Minibinder variants against cystatin F

Target, cystatin F: MRPAGALLAFCCLVSSTSSGPSPDFCSQDFNSGVKPGFPKTIKTDDPGVLKAARHSVEKFNNCTNDIFLFKESYISRALVQVVKGLKYMLEVEIGRTTCRKTTHHPLDNCDFQTNPDLKRILSCYTEVWVIPWLRKFEVPIIRCQ

Starting binder: MSNLSEEERKEAFREELEIQFEALFEIMIAMVNEDESDIKFSEKQKKMVKDYYEELMELLENQ

Co-folded model of the target and the binder:
């Protein structure tokens, strides 16, 4: 049997995430394991960076109780590293939109709030893990303030 | 009896693995960005990249 810990943990995490939203889902930690590469700066307008930021804000929306959806607005810094796939490390601002969470609008169609009573911007750090050949994104870490 | 360069051969092997991971890194980013580029990956090519990644990880772990 190969050192199956990384592969088994990976497969098990995929199975676990199919259960739908829960406190355990929103509190998941990843063990990054062996890190064969060193983090590298990547352009904040890189398509993969933009995709990772979107996945991060989607997880934020699934793990918080705001009435409105948030959307990524600005990426100030991006690093990428080869670990168990690609790990993106992003500094991203997210802002409240006019789309209500219950209507399930696509975020591409959501505009940012302009009413000063409803406007809210959060500064977040996020880590997004990507398996390129599966196009699979996971967001083990998102911390906003 | 003992190979005088055995430790040197192990070090050279590790350095080659690191070079191969650097090349893999560029391919993996291109694969994430497939829809936004002129470069497309067939399912066979995706499997080759996956298999290549897994082989390099296995070699690294067996050090």
């Amino acid at each position: 049997m190969r050192p199956a810990g990384a592969l088994l943990a990976f497969c098990c995490l995929v199975s676990s995430t199919s259960s739908g939203p829960s406190p355990d889902f929103c509190s998941q930690d990843f063990n990054s394991g062996v890190k064969p590469g060193f983090p590298k700066t990547i352009k904040t307008d890189d398509p993969g960076v933009l995709k990772a930021a979107r996945h991060s804000v989607e997880k934020f929306n699934n793990c918080t109780n705001d009435i409105f959806l948030f959307k990524e607005s600005y990426i100030s810094r991006a690093l990428v590293q080869v670990v168990k796939g690609l790990k993106y490390m992003l500094e991203v601002e997210i802002g409240r939109t006019t789309c209500r969470k219950t209507t399930h609008h696509p975020l591409d169609n959501c505009d940012f709030q302009t009413n000063p009573d409803l406007k809210r911007i959060l500064s977040c750090y996020t880590e997004v893990w990507v398996i390129p050949w599966l196009r699979k994104f996971e967001v083990p870490i998102i911390r906003c303030q | 009896m003992s190979n005088l360069s055995e430790e040197e051969r192990k070090e050279a092997f590790r350095e080659e693995l690191e070079i191969q991971f650097e090349a893999l890194f560029e391919i993996m980013i291109a694969m994430v960005n497939e829809d936004e580029s002129d470069i497309k990956f067939s399912e066979k090519q995706k499997k080759m990249v996956k298999d290549y990644y897994e082989e390099l990880m296995e070699l690294l772990e067996n050090q």

Every structure and effect reported here rests on computational prediction, not on measurement.

1. The starting binder, the first working design, receives leucine in place of Glu36, a loop residue that touches target Pro47 and forms a salt bridge with target Lys51. Following this mutation, the complex shows impaired predicted binding. The variant has no reliable placement on the target, possibly because leucine cannot pair with the lysine's charge.

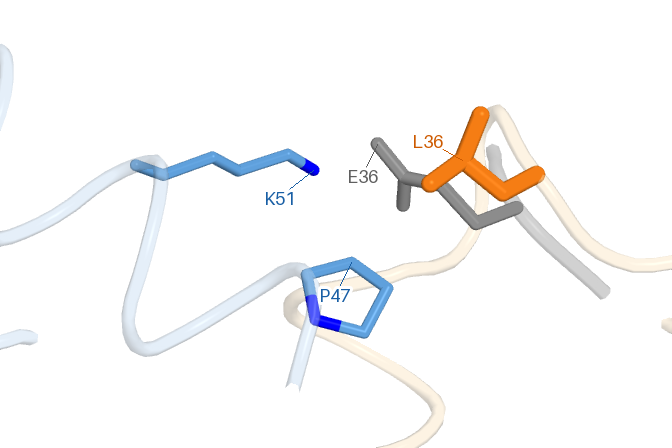
Leucine (orange) in place of binder Glu36 (gray), with target Pro47 and Lys51 (blue). These views use one predicted model apiece and draw its polar contacts as dashes; the description keeps to bonds found in a majority of the models.

2. Proline is tried in place of binder Glu36, the same partner of target Pro47 and Lys51. This variant is predicted to bind far worse than the working design. Its position is uncertain; besides removing the charge, proline may force an unsuitable shape on the loop.

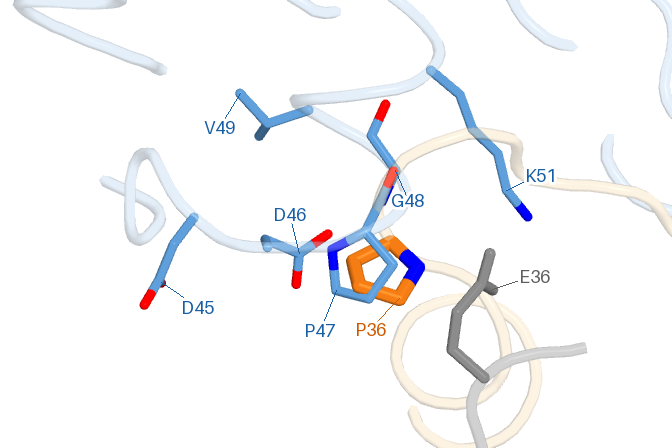
Proline in place of Glu36, overlaid on the earlier pose near target Asp46, Pro47 and Lys51.

3. The binder's first helix takes isoleucine in place of Val32, which rests on target Pro132 and hydrogen-bonds through its backbone to target Lys51. With isoleucine present, predicted binding is weaker than for the working design. No dependable pose emerges, and the site may lack room for a larger side chain.

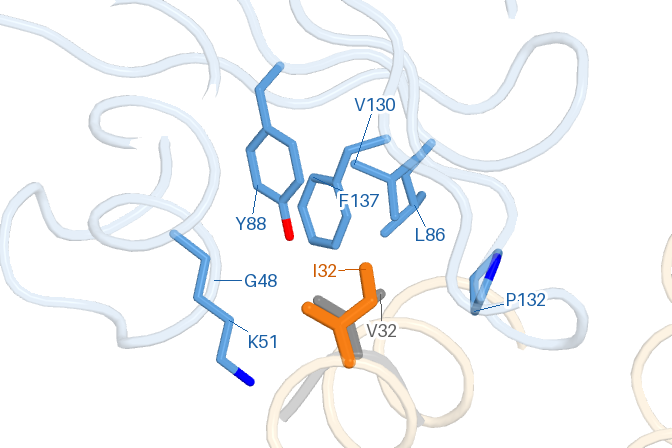
Isoleucine in place of Val32, with target Lys51, Leu86, Val130 and Pro132.

4. The binder's second helix takes tyrosine in place of Leu60, which touches target Pro36. Following this mutation, modelled binding improves, and the variant becomes the working design. Tyr60 lies along target Val34, Lys35 and Pro36 and hydrogen-bonds to the Lys35 backbone. A broad ring with a polar tip probably suits this loop, which offers both nonpolar surface and exposed backbone.

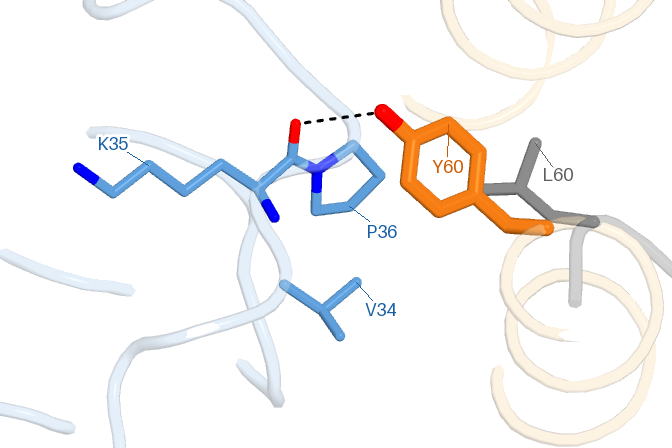
Tyrosine in place of Leu60, with target Val34, Lys35 and Pro36.

5. The binder loop receives tryptophan in place of Glu34 and alanine in place of Asp35; both original residues form salt bridges with target Arg135. This variant is expected to bind far worse. It cannot be placed with confidence. Lost charge pairing, added bulk or an altered loop shape could contribute, and the mutations' effects cannot be separated.

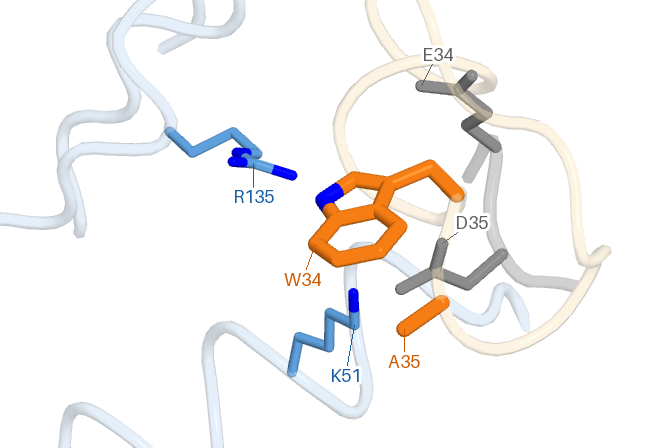
Tryptophan in place of Glu34 and alanine in place of Asp35, with target Lys51 and Arg135.

6. The first helix takes lysine in place of Phe25 and histidine in place of Asn33. Phe25 contacts target Lys40, Val80, Val82 and Leu86, while Asn33 touches target Pro47 and hydrogen-bonds to Asp46 and the Gly48 backbone. With both mutations present, predicted binding is about the same as for the working design, which is retained. Lys25 touches only target Val82, and His33 keeps the Asp46 and Pro47 contacts but lacks the Gly48 bond. The thinner contacts do not explain the unchanged result.

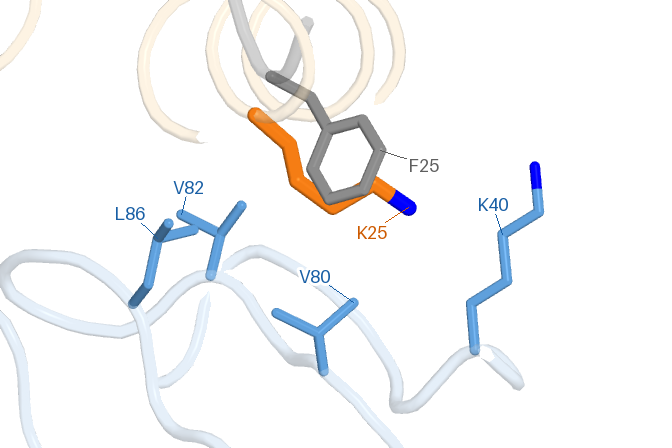
Lysine in place of Phe25, with the earlier binder overlaid on the new pose near target Lys40, Val80, Val82 and Leu86.

7. Phenylalanine is tried in place of binder Tyr60, which covers target Val34 through Pro36 and bonds to the Lys35 backbone. Following this mutation, computed binding is impaired. The ring still meets target Lys35 and Pro36, but the hydrogen bond and the Val34 contact disappear, suggesting that the hydroxyl helps to seat it.

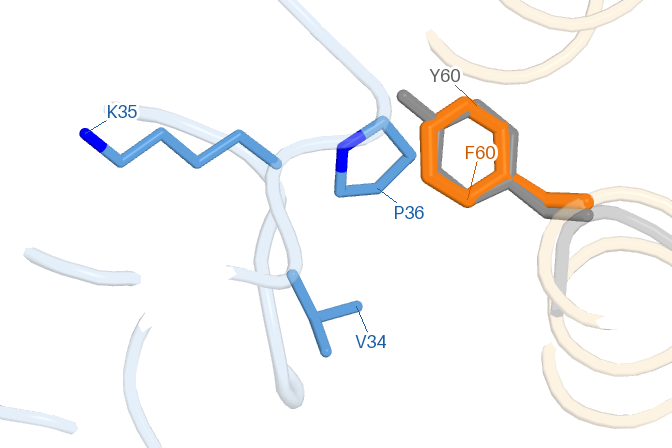
Phenylalanine in place of Tyr60, with target Val34, Lys35 and Pro36.

8. This trial puts tryptophan in place of binder Phe25, which lies against target Lys40, Val80, Val82 and Leu86. The variant is predicted to bind about equally well and is not kept. Trp25 preserves these contacts except for Leu86, so a larger ring apparently adds nothing useful.

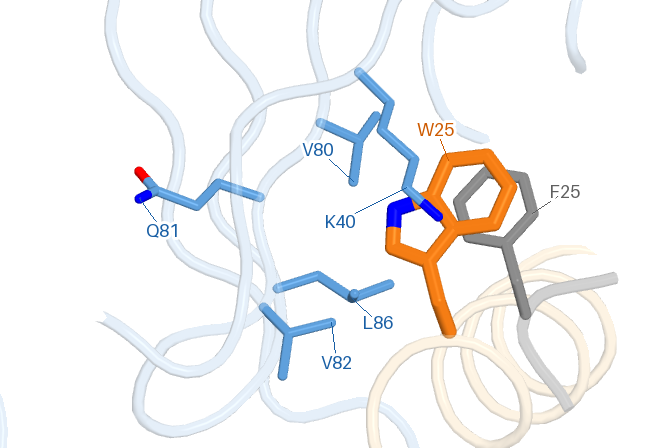
Tryptophan in place of Phe25, with target Lys40, Val80, Val82 and Leu86.

9. Lysine in place of binder Phe25 is tried alone, removing the ring from the same patch around target Val82. With lysine present, predicted binding is stronger, and this variant becomes the working design. Lys25 retains only the Val82 contact, so the contacts do not account for the gain. Comparison with trial 6 suggests that His33 cancels the benefit there, perhaps by losing the bond to target Gly48.

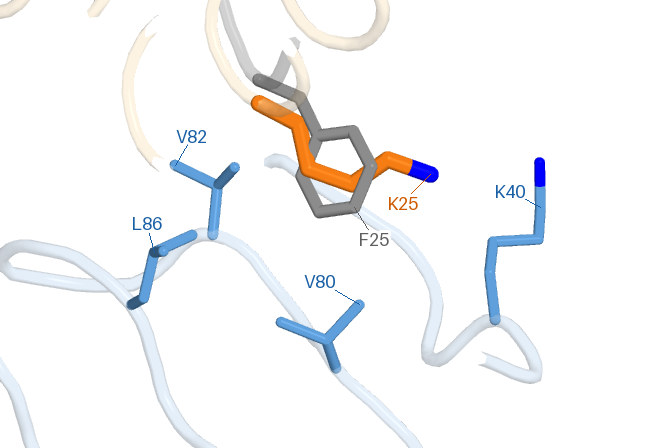
Lysine in place of Phe25, with target Lys40, Val80, Val82 and Leu86.

10. The first helix takes tryptophan in place of Met28, which sits among target Gly85, Leu86, Pro132 and Trp133. Following this mutation, predicted binding is severely impaired. No reliable arrangement of the complex results; the rigid indole is probably too large for a space that flexible methionine fits.

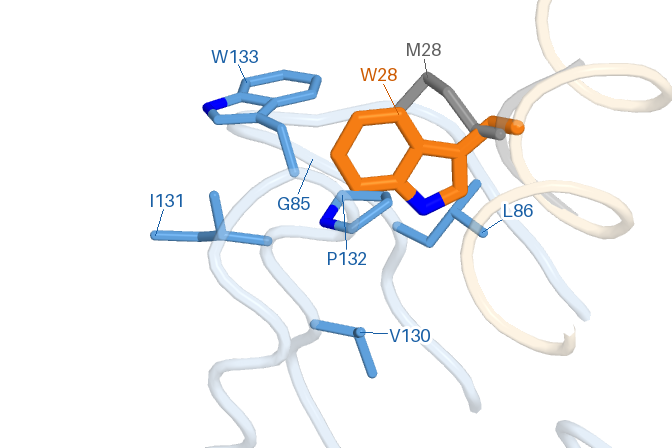
Tryptophan in place of Met28, overlaid on the earlier pose near target Gly85, Leu86, Pro132 and Trp133.

11. The second helix takes glutamate in place of Met57, which touches target Val34 and Pro36. This variant is predicted to bind worse. Glu57 reaches only Val34, and the hydrogen bond from binder Tyr53 moves from the backbone of target Val83 to that of Lys84. A carboxylate is likely a poor match for this nonpolar patch.

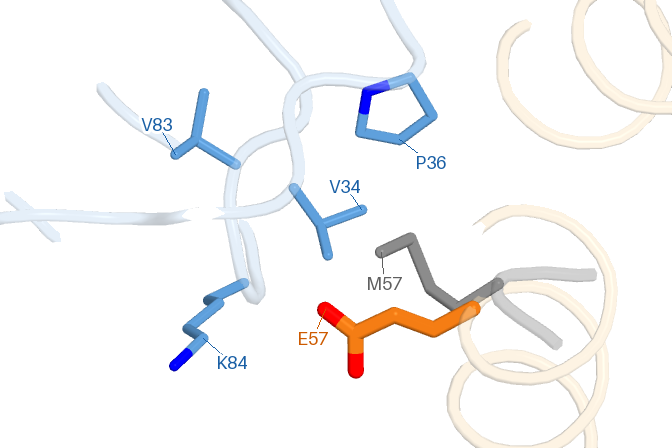
Glutamate in place of Met57, with target Val34, Pro36, Val83 and Lys84.

12. The binder loop receives methionine in place of Asp35, a salt-bridge partner of target Arg135. With methionine present, modelled binding is about the same, and the working design stands. Met35 lies against target Arg135 and Phe137 and bonds to Arg135 through its own backbone, while binder Glu34 also loses its salt bridge. The new contacts may offset the lost charge pairing.

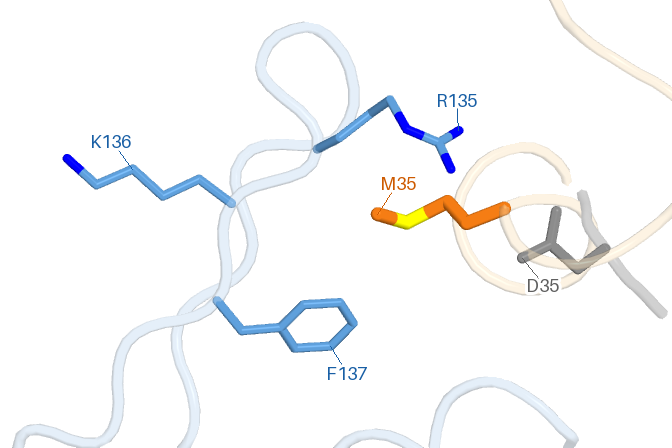
Methionine in place of Asp35, with the earlier binder overlaid on the new pose near target Arg135, Lys136 and Phe137.

13. The first helix takes glutamine in place of Glu22, which forms a salt bridge with target Lys40. Following this mutation, predicted binding is essentially unchanged, and Glu22 stays. Gln22 touches Lys40 and hydrogen-bonds to the backbone of target Phe38, plausibly an even exchange of polar interactions.

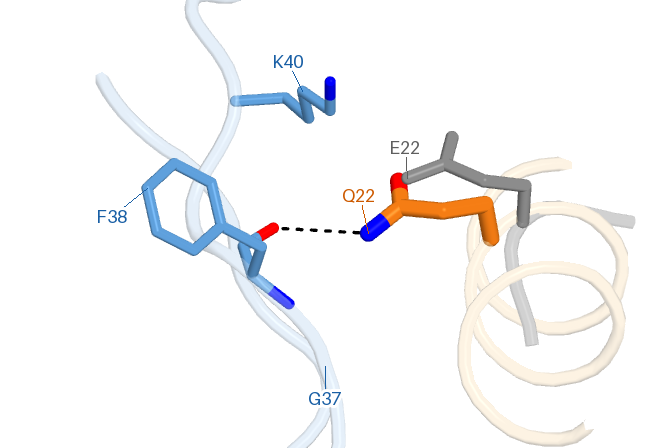
Glutamine in place of Glu22, with target Gly37, Phe38 and Lys40.

14. Asparagine is tried in place of binder Met28, the neighbour of target Gly85, Leu86, Pro132 and Trp133. This variant is expected to bind far worse. The binder shifts, and Asn28 reaches only Leu86 and Pro132. Together with trial 10, this suggests that the site needs a nonpolar side chain that is long without being bulky.

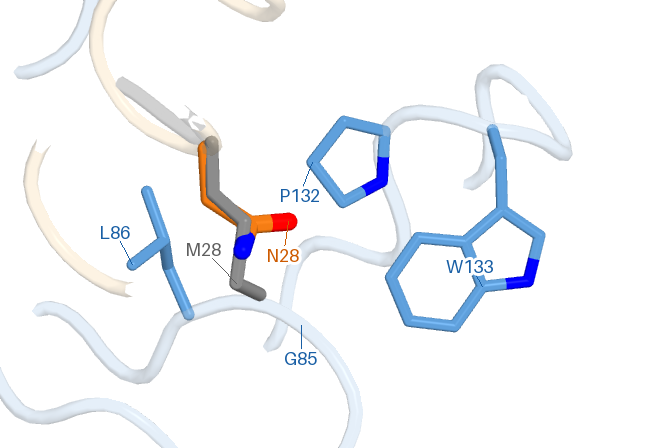
Asparagine in place of Met28, with target Gly85, Leu86, Pro132 and Trp133.

15. The second helix takes valine in place of Lys46 and methionine in place of Tyr60. Lys46 touches target Trp133 near the similarly charged Arg135, and Tyr60 engages target Val34 through Pro36. With both mutations present, predicted binding is weaker than for the working design. The binder moves; Val46 still meets Trp133, but Met60 makes no lasting contact. Loss of the tyrosine is a plausible cause given trial 7, although it is not isolated here.

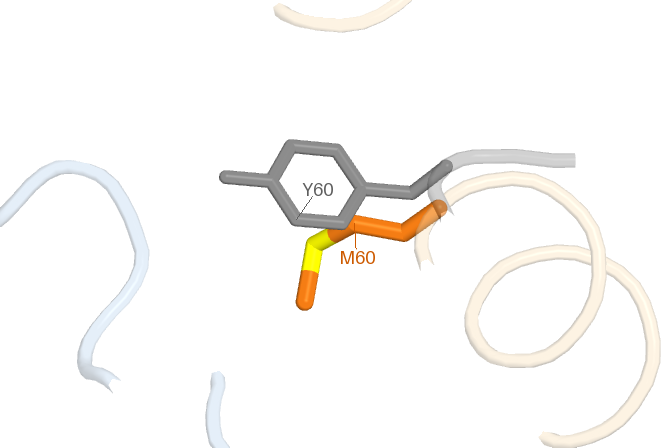
Methionine in place of Tyr60, with the earlier binder overlaid on the new pose and no target residue near enough to draw.

16. The first helix takes serine in place of Phe21 and leucine in place of Asn33. Phe21 contacts target Pro36 and Val82, and Asn33 hydrogen-bonds to target Asp46 and Gly48. Following these mutations, computed binding is greatly impaired. The pose is unresolved. Serine offers little nonpolar surface and the leucine side chain cannot hydrogen-bond, so either or both may be responsible.

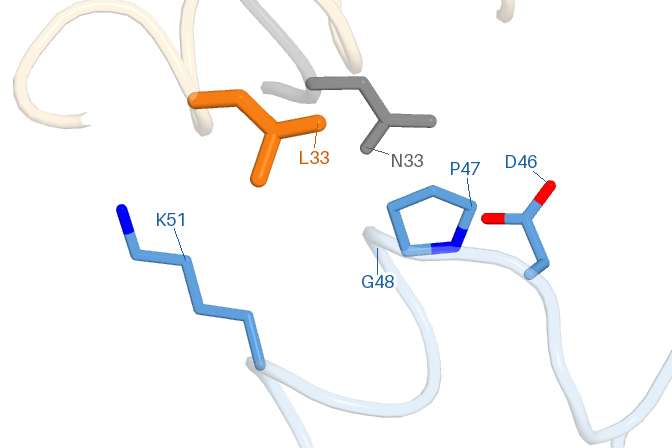
Leucine in place of Asn33, with target Asp46, Pro47, Gly48 and Lys51.

17. The binder receives lysine in place of Ile29 and tryptophan in place of Asp35. Ile29, in the first helix, only grazes target Ile42, Asp46, Val80, Leu86 and Tyr88, while Asp35 pairs with target Arg135. This variant is predicted to bind far worse. Lys29 touches target Ile42, and Trp35 meets target Lys51, Val130, Arg135 and Phe137, but binder Val32, Asn33 and Glu34 all lose polar interactions. Charge in a mostly nonpolar site, or bulk in the loop, may displace these neighbours.

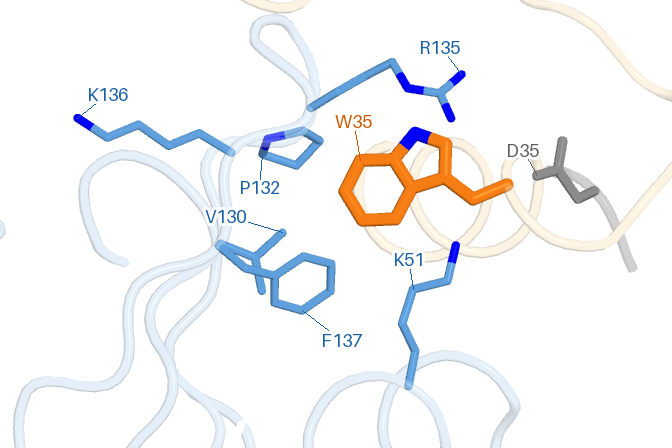
Tryptophan in place of Asp35, with target Lys51, Val130, Arg135 and Phe137.

18. The binder receives glutamate in place of both Val32, which contacts target Lys51 and Pro132, and Lys44, a second-helix residue without a consistent target partner. With both present, predicted binding is much weaker than for the working design. No trustworthy pose is obtained. A larger, charged residue beside target Pro132 is a plausible cause, in line with trial 3, but Glu44 may also contribute.

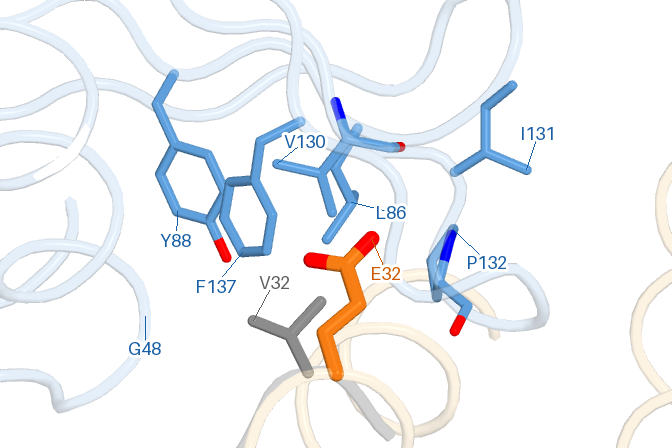
Glutamate in place of Val32, overlaid on the earlier pose near target Leu86, Tyr88, Val130 and Pro132.

19. The second helix takes leucine in place of Tyr53 and tyrosine in place of Met57. Tyr53 touches target Lys84 and Trp133 and bonds to the Val83 backbone, while Met57 touches target Val34 and Pro36. Following these mutations, predicted binding improves, and both are carried forward. Leu53 keeps the Lys84 and Trp133 contacts. Tyr57 lies against target Val34, Pro36, Val83 and Lys84 and hydrogen-bonds to the backbones of Val34, Val83 and Lys84. Bridging these target loops may underlie the gain, although neither mutation is tested alone.

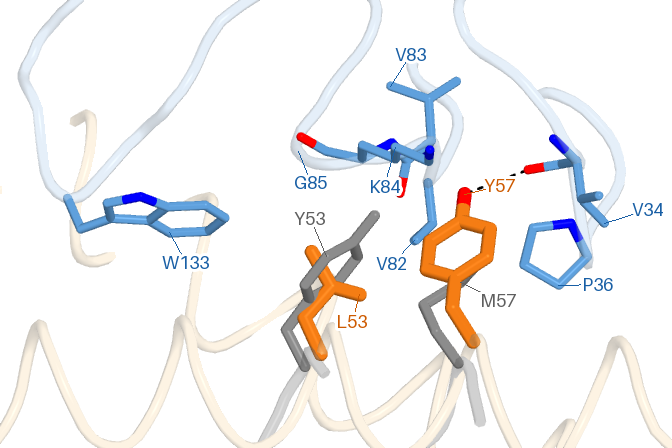
Leucine in place of Tyr53 and tyrosine in place of Met57, with target Val34, Pro36, Val83, Lys84 and Trp133.

The best design of the series carries Lys25, Leu53, Tyr57 and Tyr60. Its interface is modelled with confidence, and it is predicted to bind far better than the starting binder.

Final binder: MSNLSEEERKEAFREELEIQFEALKEIMIAMVNEDESDIKFSEKQKKMVKDYLEELYELYENQ

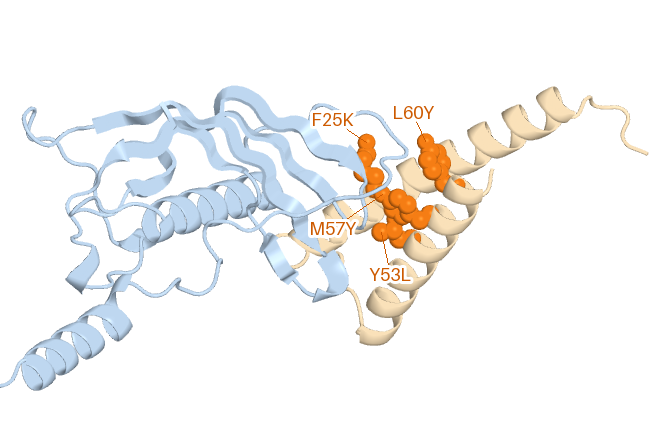
The final complex, with the target pale blue, the binder pale orange and side chains that differ from the start as orange spheres.

Against cystatin F, the predictions favor closely fitted nonpolar residues on the binder's first helix: methionine at position 28, between target Leu86 and Pro132, and valine at 32, also on Pro132. Nearby, they favor Asn33 for hydrogen bonds to target Asp46 and Gly48, and Glu36 for pairing with target Lys51. On the second helix, they favor tyrosine at 60 and, together with Leu53, at 57, where the rings cover target Val34 and Pro36. The hydroxyls can reach exposed loop backbone, although of these tyrosines only Tyr57 bonds to it in the final model.

Binder position 25 does better with lysine than with an aromatic ring, for reasons the contacts leave open, while position 22 tolerates glutamine and 35 tolerates methionine. The predictions disfavor a bulky or short polar residue at 28, enlargement at 32, loss of the acid at 36, an acid at 57 and removal of the hydroxyl at 60.